# Fitting an antibody Fv to a DUF1508 domain-containing protein

The site on this DUF1508 domain-containing protein from Desulfurococcales posed a problem of mixed chemistry. Hydrophobic side chains lay among acidic and basic ones on a helix and a neighbouring strand, so an antibody had to cover greasy surface while accommodating charges of both signs.

Nothing here was measured: the structures were computed, and each mutation's effect was inferred from a model's assessment of the interface. Numbering runs sequentially along each chain.

Target sequence: MSSKIELELIEEYVYAGERRFRFRIKGTNIILNVEAEDVESGLKKAVDMIRKLKIIERLKELKSQ

Starting heavy and light chains: VH: QVQLVQSGAEVKKPGSSVKVSCKASGGTFRDLRISWVRQAPGQGLEWMGWIRVSSGKTNYAQKFQGRVIITADESSNTAYMELNSLKSEDTAVYYCAKIKIEEKRGDSFQIYYWIDIWGQGTMVTVSS VL: DIVLTQTPLSLPVSLGDQASISCRSSQSLDDIGGTNVLHWYLQKPGQSPKLLIYKVSNRASGVPDRFSGSGSGTDFTLKISRVEAEDLGVYFCSQQELASPVTFGAGTKLELK

A model of the two together, with the target as the first chain:
Amino acid sequence: MSSKIELELIEEYVYAGERRFRFRIKGTNIILNVEAEDVESGLKKAVDMIRKLKIIERLKELKSQ
Amino acid sequence: QVQLVQSGAEVKKPGSSVKVSCKASGGTFRDLRISWVRQAPGQGLEWMGWIRVSSGKTNYAQKFQGRVIITADESSNTAYMELNSLKSEDTAVYYCAKIKIEEKRGDSFQIYYWIDIWGQGTMVTVSS
Amino acid sequence: DIVLTQTPLSLPVSLGDQASISCRSSQSLDDIGGTNVLHWYLQKPGQSPKLLIYKVSNRASGVPDRFSGSGSGTDFTLKISRVEAEDLGVYFCSQQELASPVTFGAGTKLELK
Repeated sequence: MSSKIELELIEEYVYAGERRFRFRIKGTNIILNVEAEDVESGLKKAVDMIRKLKIIERLKELKSQ
Repeated sequence: QVQLVQSGAEVKKPGSSVKVSCKASGGTFRDLRISWVRQAPGQGLEWMGWIRVSSGKTNYAQKFQGRVIITADESSNTAYMELNSLKSEDTAVYYCAKIKIEEKRGDSFQIYYWIDIWGQGTMVTVSS
Repeated sequence: DIVLTQTPLSLPVSLGDQASISCRSSQSLDDIGGTNVLHWYLQKPGQSPKLLIYKVSNRASGVPDRFSGSGSGTDFTLKISRVEAEDLGVYFCSQQELASPVTFGAGTKLELK
């Protein structure tokens, strides 16, 4: 079984003059909404958020004695 | 088919700067993303940074931040890498290289990158 | 930063031998959003590097089928089923991503015994 996290690009839109992108973590109800100038930059922000969350989860595991 | 042709070899003194050119042909220059990679004699490959020609946006390796400037000139279809404050440790062959981008928009959104075309290399020798 | 560790660093062979080169990454590749995977380059003596294998297992144009790539997660392998003289040189693994530095393994020199 792969541990790969896949993203779906759900929506690309403009809100209050900002371009925004919605990525869903495939197989979950988690949606990452980011502001970016293009979809490539949006994906970078989404991936960074996911990596940061995994780091936070790992830090919580290490703190549990 | 994109081709990358680099400027000729250079001999430099410590403390000076070098600017290597990389002329692209056989494609649409503004669509390119150009990476710079160096190789010291007998050593491996070391990534320096890249530029997206269309926007001028750059990304530099932390080791070279503050010393490297990567630019592109659409009028001449030429990318440049400038390295300042040269030291003897900067003696290397400098390569420009084209980044291939593969984007897939399906059930899963995917973007992958790899270098597909390399320039011939430019030897830069830094000696007293 | 992702560190790529190649083994062996030197691989002496006879022509016709099978060769196998390992690349291990410090963290799992292609684990989030399909943004980094492993690639292989060959630098023949006196030449610039050239693309050999992209996205783990895909041969670049003109690369003979005696070259194969495999692996997942942190462990990747390049195999040459029957080494020929034109296969000699230094092999590098690499990964690239928007958010991470581009990194290379230290190289494996394939050379005659």

In the starting model, heavy R33, R52 and Y113 gathered around target E40, and heavy F109 lay against target L9, V39 and L43. Light I32 covered target V47, I50 and R51. Backbone hydrogen bonds joined heavy F109 to target L7, and light D31 and G33 to target I5. Each round was compared with the parent sequence, the best design up to that point.

## Round 1: light V to A at position 37

Light V37, in CDR-L1, had no steady contact with the target. Shortening it brought a predicted gain, and the mutation was kept. Alanine did not reach the target either, although light S100 gained a hydrogen bond to target K44. Any benefit was probably indirect, perhaps through how the loops settled.

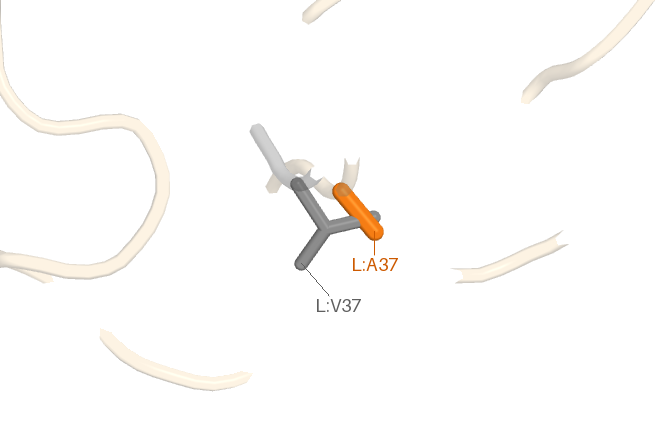
Light V to A at position 37, with no target residue near enough to draw; close-ups show old side chains in gray, new ones in orange and target residues in blue. Each close-up shows one of several predicted models, with close polar atoms joined by dashes; some don't hold up in repeat predictions, and the text doesn't count them.

## Round 2: light T to I at position 35

Light T35 only grazed target L43 and V47. The result was a predicted gain, and isoleucine joined the parent sequence. It packed against both residues, while light I32 reached target I56 and the light S100 hydrogen bond disappeared. Replacing a hydroxyl with hydrocarbon likely suited this nonpolar stretch of helix.

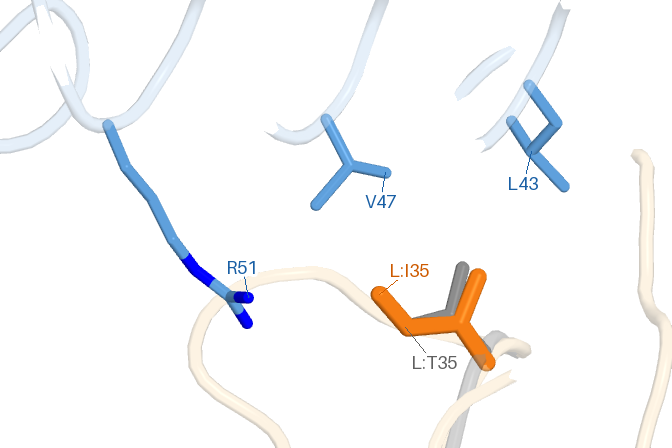
Light T to I at position 35, with target L43, V47 and R51.

## Round 3: light A to G at position 99

Light A99, in CDR-L3, brushed target E40. Removing its methyl group left the prediction essentially unchanged, so the parent sequence stood. Glycine made equally faint contact, suggesting that the methyl contributed little.

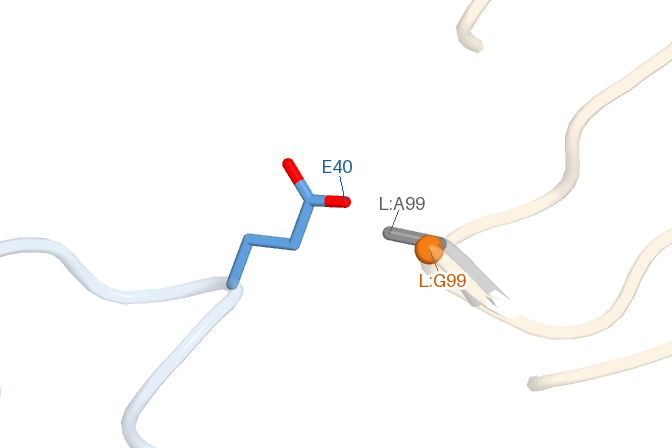
Light A to G at position 99, with target E40.

## Round 4: heavy R to K at position 33 and Y to M at position 113

Heavy R33 formed a salt bridge with target E40, and heavy Y113 hydrogen-bonded to and packed against the same glutamate. The pair produced no clear predicted change and was dropped. Lysine lost steady contact, and methionine kept only the packing. New contacts from heavy F109 to target E8 and F23, and heavy I111 to target V39, may have compensated.

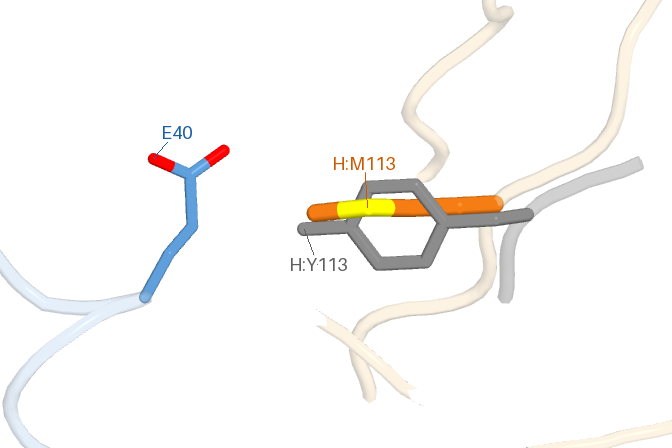
Heavy Y to M at position 113, with target E40.

## Round 5: light D to F at position 30

Light D30 sat at the fringe of target K4. A large predicted loss followed. Phenylalanine packed against target V47 instead, while the heavy S108 hydrogen bond to target K26 and the light D31 salt bridge to target R51 vanished. The ring's pull toward hydrophobic surface may have disturbed the wider fit.

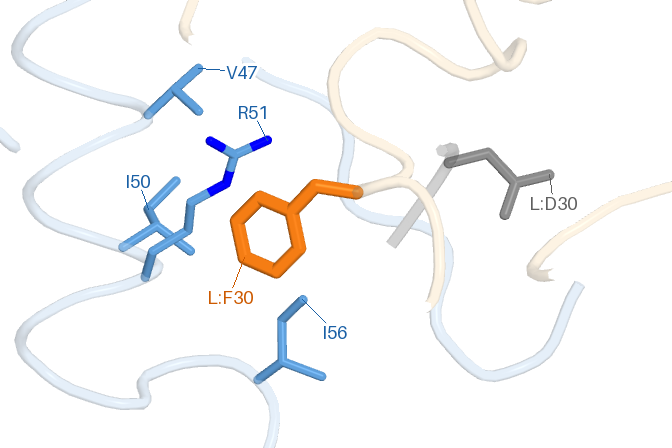
Light D to F at position 30, with the old binder overlaid on the new pose and target V47, I50, R51 and I56 drawn.

## Round 6: heavy R to F at position 52 and light D to N at position 31

Heavy R52 made salt bridges with target D38 and E40. Light D31 paired with target R51, touched target I56 and bonded to the target I5 backbone. Together, the mutations caused a large predicted loss. Phenylalanine scarcely met target E40, and asparagine retained only the backbone bond. Removing charge pairs on both chains was a plausible cause, though the blame could not be divided.

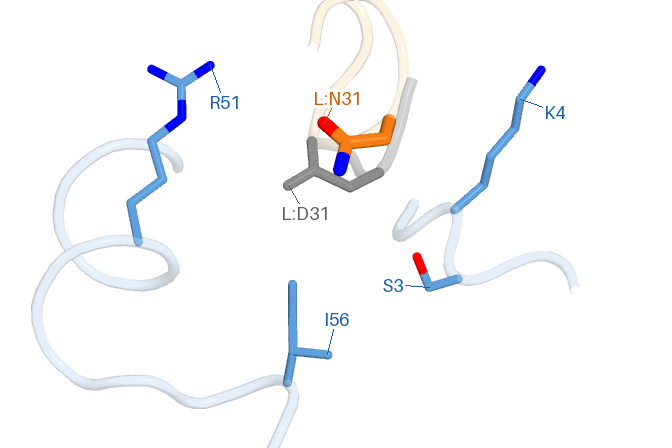
Light D to N at position 31, with target S3, K4, R51 and I56.

## Round 7: light D to S at position 31 and L to V at position 98

Light D31 held its salt bridge to target R51, and light L98 rested on target L43 and K44. The prediction stayed level, and neither mutation was kept. Serine preserved only the backbone bond to target I5, while valine maintained the packing and added target E40. Heavy K57 also engaged target D38 and S41. The light D31 salt bridge therefore seemed dispensable, at least in this combination.

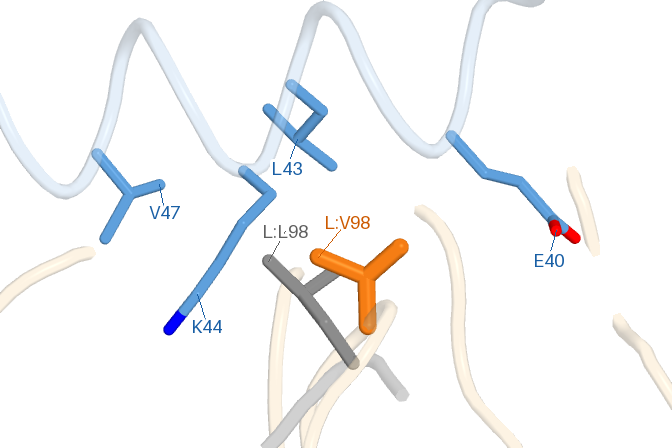
Light L to V at position 98, with target E40, L43, K44 and V47.

## Round 8: light I to V at position 35

Light I35 covered target L43 and V47. Trimming one carbon was neutral in the prediction, and isoleucine stayed. Valine packed against target L43 alone, so a smaller branched hydrophobe apparently sufficed.

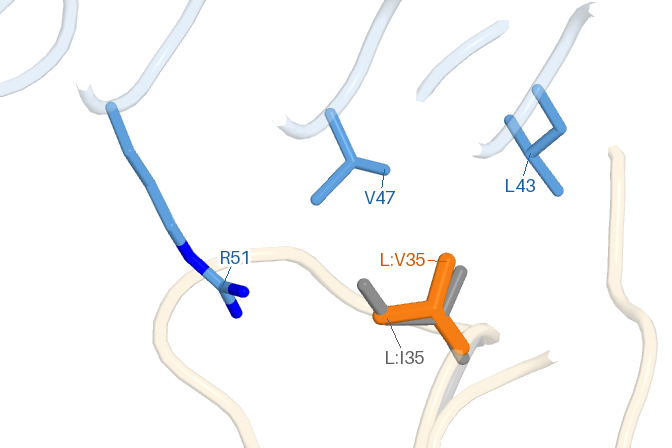
Light I to V at position 35, with target L43, V47 and R51.

## Round 9: heavy D to N at position 107

Heavy D107, in CDR-H3, lay loosely beside target L7, E8 and K26. Neutralizing it gave neither a predicted gain nor a loss. Asparagine made a hydrogen bond to target K26 involving backbone, and light D30 paired with target K4. The charge at heavy position 107 seemed to matter little.

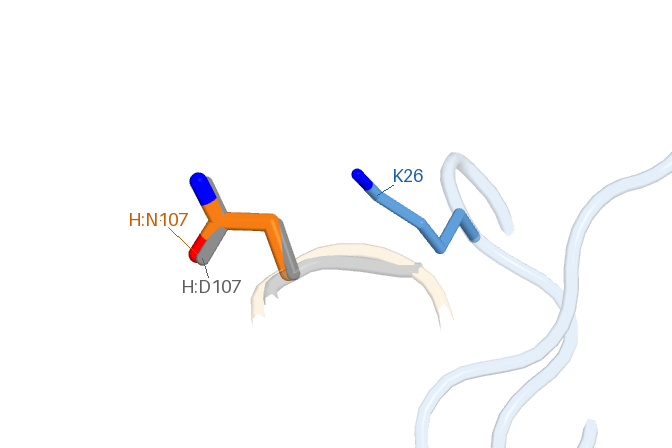
Heavy D to N at position 107, with target K26.

## Round 10: heavy S to W at position 108 and light L to I at position 98

Heavy S108 hydrogen-bonded to target E6 and K26, while light L98 leaned on target L43 and K44. The variant came out about even with the parent sequence, which was retained. Tryptophan packed against target E6 without either hydrogen bond, and isoleucine added target E40 to leucine's contacts. Packing may have offset the missing polar interactions.

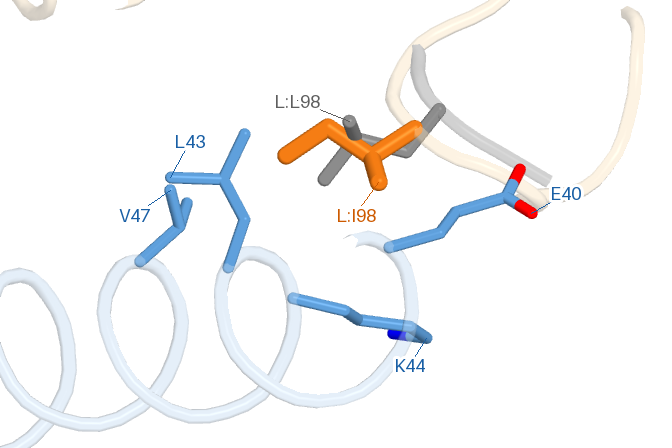
Light L to I at position 98, with target E40, L43, K44 and V47.

## Round 11: light I to G at position 35

Light I35 lay across target L43 and V47. Deleting its side chain led to a predicted loss. Glycine had no steady target contact, and heavy S108 lost both hydrogen bonds. Alongside the threonine and valine results, this suggested that the position needed some nonpolar bulk against the helix.

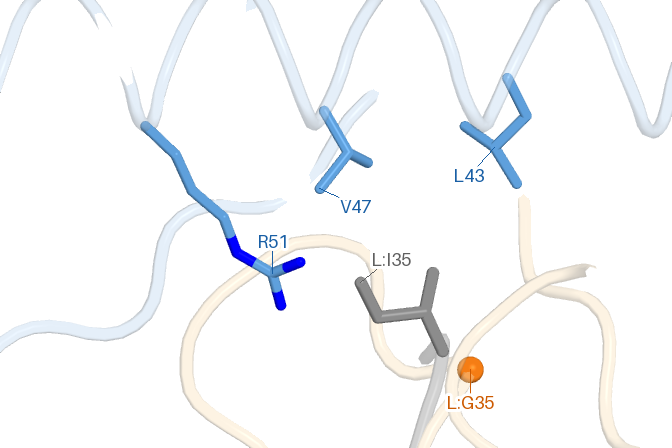
Light I to G at position 35, with target L43, V47 and R51.

## Round 12: heavy D to A at position 107 and light G to A at position 33

Heavy D107 skimmed target L7, E8 and K26, and light G33 bonded to the target I5 backbone. The prediction hardly moved, and the alanines were not adopted. Heavy A107 made a backbone hydrogen bond to target K26, and light A33 preserved the bond to target I5. Main-chain interactions could evidently survive these small substitutions.

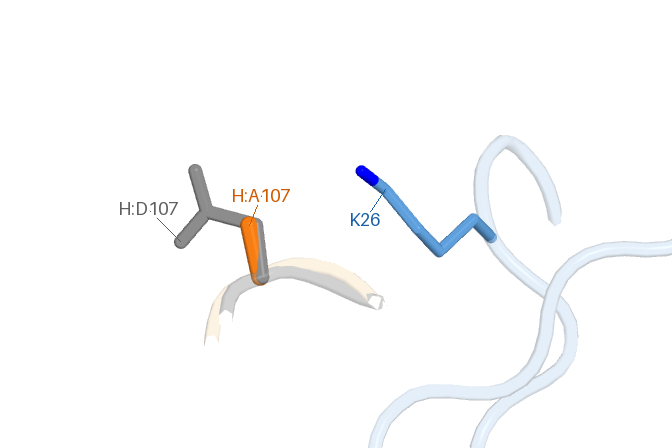
Heavy D to A at position 107, with target K26.

## Round 13: light L to R at position 98

Light L98 packed against target L43 and K44. Arginine there registered as a predicted loss. It gave up that packing and only glanced off target V47. A long, positive side chain was probably a poor neighbour for a leucine and a lysine.

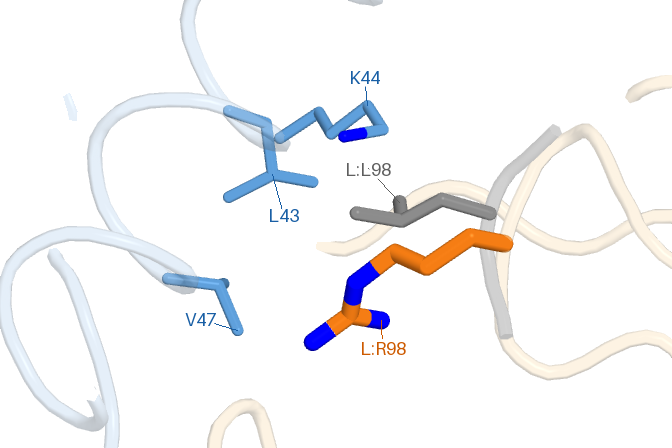
Light L to R at position 98, with target L43, K44 and V47.

## Round 14: light L to A at position 98

The same leucine, on target L43 and K44, was next shortened. No appreciable predicted change resulted, and leucine remained. Alanine made only faint contact with target E40 and L43, while heavy K57 engaged target D38 and S41. Arginine's penalty thus seemed to reflect its charge or size more than the missing leucine.

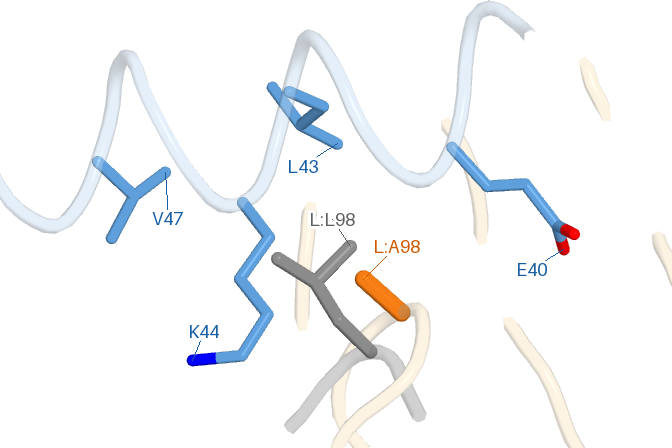
Light L to A at position 98, with target E40, L43, K44 and V47.

## Round 15: heavy Y to H at position 113

Heavy Y113 offered target E40 both packing and a hydrogen bond. The exchange ended in a predicted loss. Histidine made no steady target contact, and light D31 lost its hold on target R51 and I56. The shorter ring may have failed to reach the target, although heavy I111 gained packing on target E40 and L43.

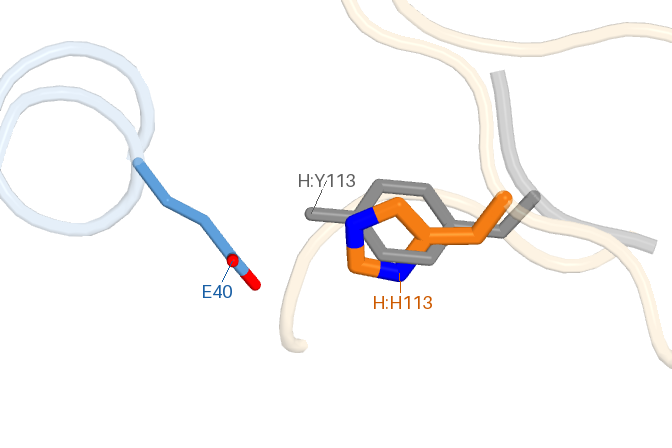
Heavy Y to H at position 113, with target E40.

## Round 16: heavy Y to E at position 113 and light A to G at position 99

Both old residues met target E40, heavy Y113 closely and light A99 marginally. This combination delivered a predicted gain and became the parent sequence. Light G99 made a backbone hydrogen bond to target E40, heavy I111 packed against target V39 and E40, and heavy F109 reached target F23. The light D31 salt bridge was lost.

Heavy E113 placed a negative charge near target E40, which would normally be unfavourable, so its own contact did not explain the gain. The glycine alone had been neutral, and the glutamate was never tried alone. Together, they may have let the neighbouring loops sit closer to the helix.

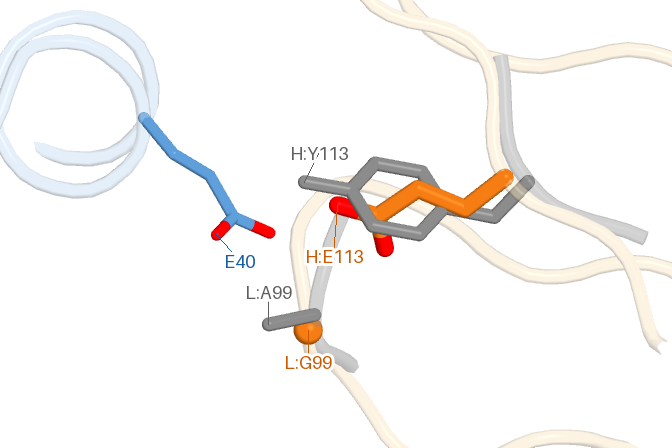
Heavy Y to E at position 113 and light A to G at position 99, with target E40.

## Round 17: light D to G at position 31

In the new parent sequence, light D31 was attached through its backbone bond to target I5. Glycine incurred a predicted loss. That bond survived, but heavy S108 lost its hydrogen bonds, and light E97 lay near target D48, a like charge, while pairing with target K44. Since serine had been tolerated in an earlier combination, glycine's flexibility may have unsettled the loop.

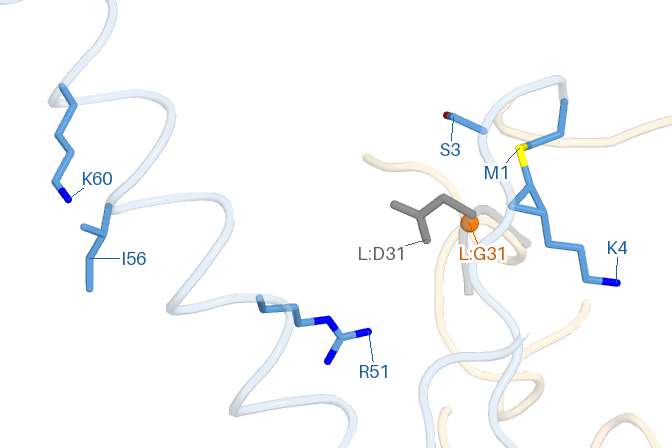
Light D to G at position 31, with target M1, S3, K4, R51, I56 and K60.

## Round 18: heavy R to P at position 33 and light L to Y at position 98

Heavy R33 paired with target E40, and light L98 contacted target L43 and K44. The predicted loss was large. Proline had no steady target contact, tyrosine packed against target E40 instead, and heavy R52 lost its salt bridges to target D38 and E40. Either proline's rigidity or tyrosine's bulk could have disrupted this charged cluster.

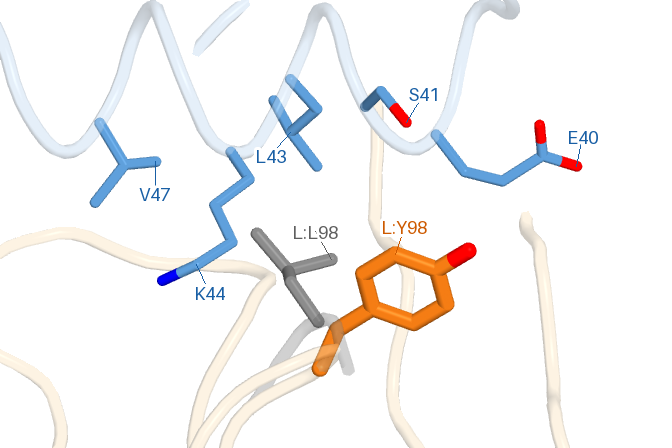
Light L to Y at position 98, with target E40, S41, L43, K44 and V47.

## The resulting design

The best design came from round 16. It carried light V to A at position 37, T to I at position 35 and A to G at position 99, plus heavy Y to E at position 113. Together they gave a large predicted gain over the start, with a confidently modelled interface.

Final heavy and light chains: VH: QVQLVQSGAEVKKPGSSVKVSCKASGGTFRDLRISWVRQAPGQGLEWMGWIRVSSGKTNYAQKFQGRVIITADESSNTAYMELNSLKSEDTAVYYCAKIKIEEKRGDSFQIYEWIDIWGQGTMVTVSS VL: DIVLTQTPLSLPVSLGDQASISCRSSQSLDDIGGINALHWYLQKPGQSPKLLIYKVSNRASGVPDRFSGSGSGTDFTLKISRVEAEDLGVYFCSQQELGSPVTFGAGTKLELK

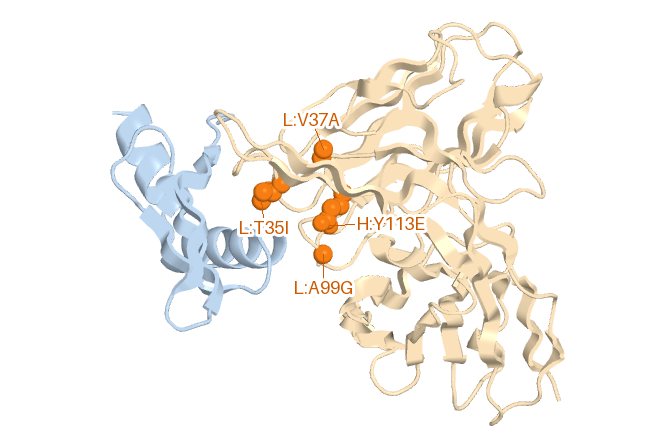
The final complex, with the target in pale blue, the binder in pale orange and side chains differing from the start as orange spheres.

## What this target wanted from a binder

The predictions favoured hydrophobic cover along the target helix. Heavy F109 and I111 covered target V39 and L43, while light I32 covered target V47, I50 and R51. Light position 35 did best with isoleucine or valine, and light position 98 accepted small or medium aliphatic side chains. Away from the contact surface, alanine was preferred to valine at light position 37.

Around that core, the favoured model kept backbone bonds to target I5 and L7 and complementary charges: heavy R33 and R52 at the acidic patch of target E37, D38 and E40, light D30 at target K4, and light E97 at target R51. Heavy E113 with light G99 was an exception to simple charge matching, supported only as a pair.

The predictions argued against phenylalanine at light position 30, glycine at light positions 31 and 35, arginine at light position 98 and histidine at heavy position 113. Both combinations that replaced a heavy-chain arginine with an uncharged residue also fared badly, so the cautious choice was to keep positive charge facing target E40.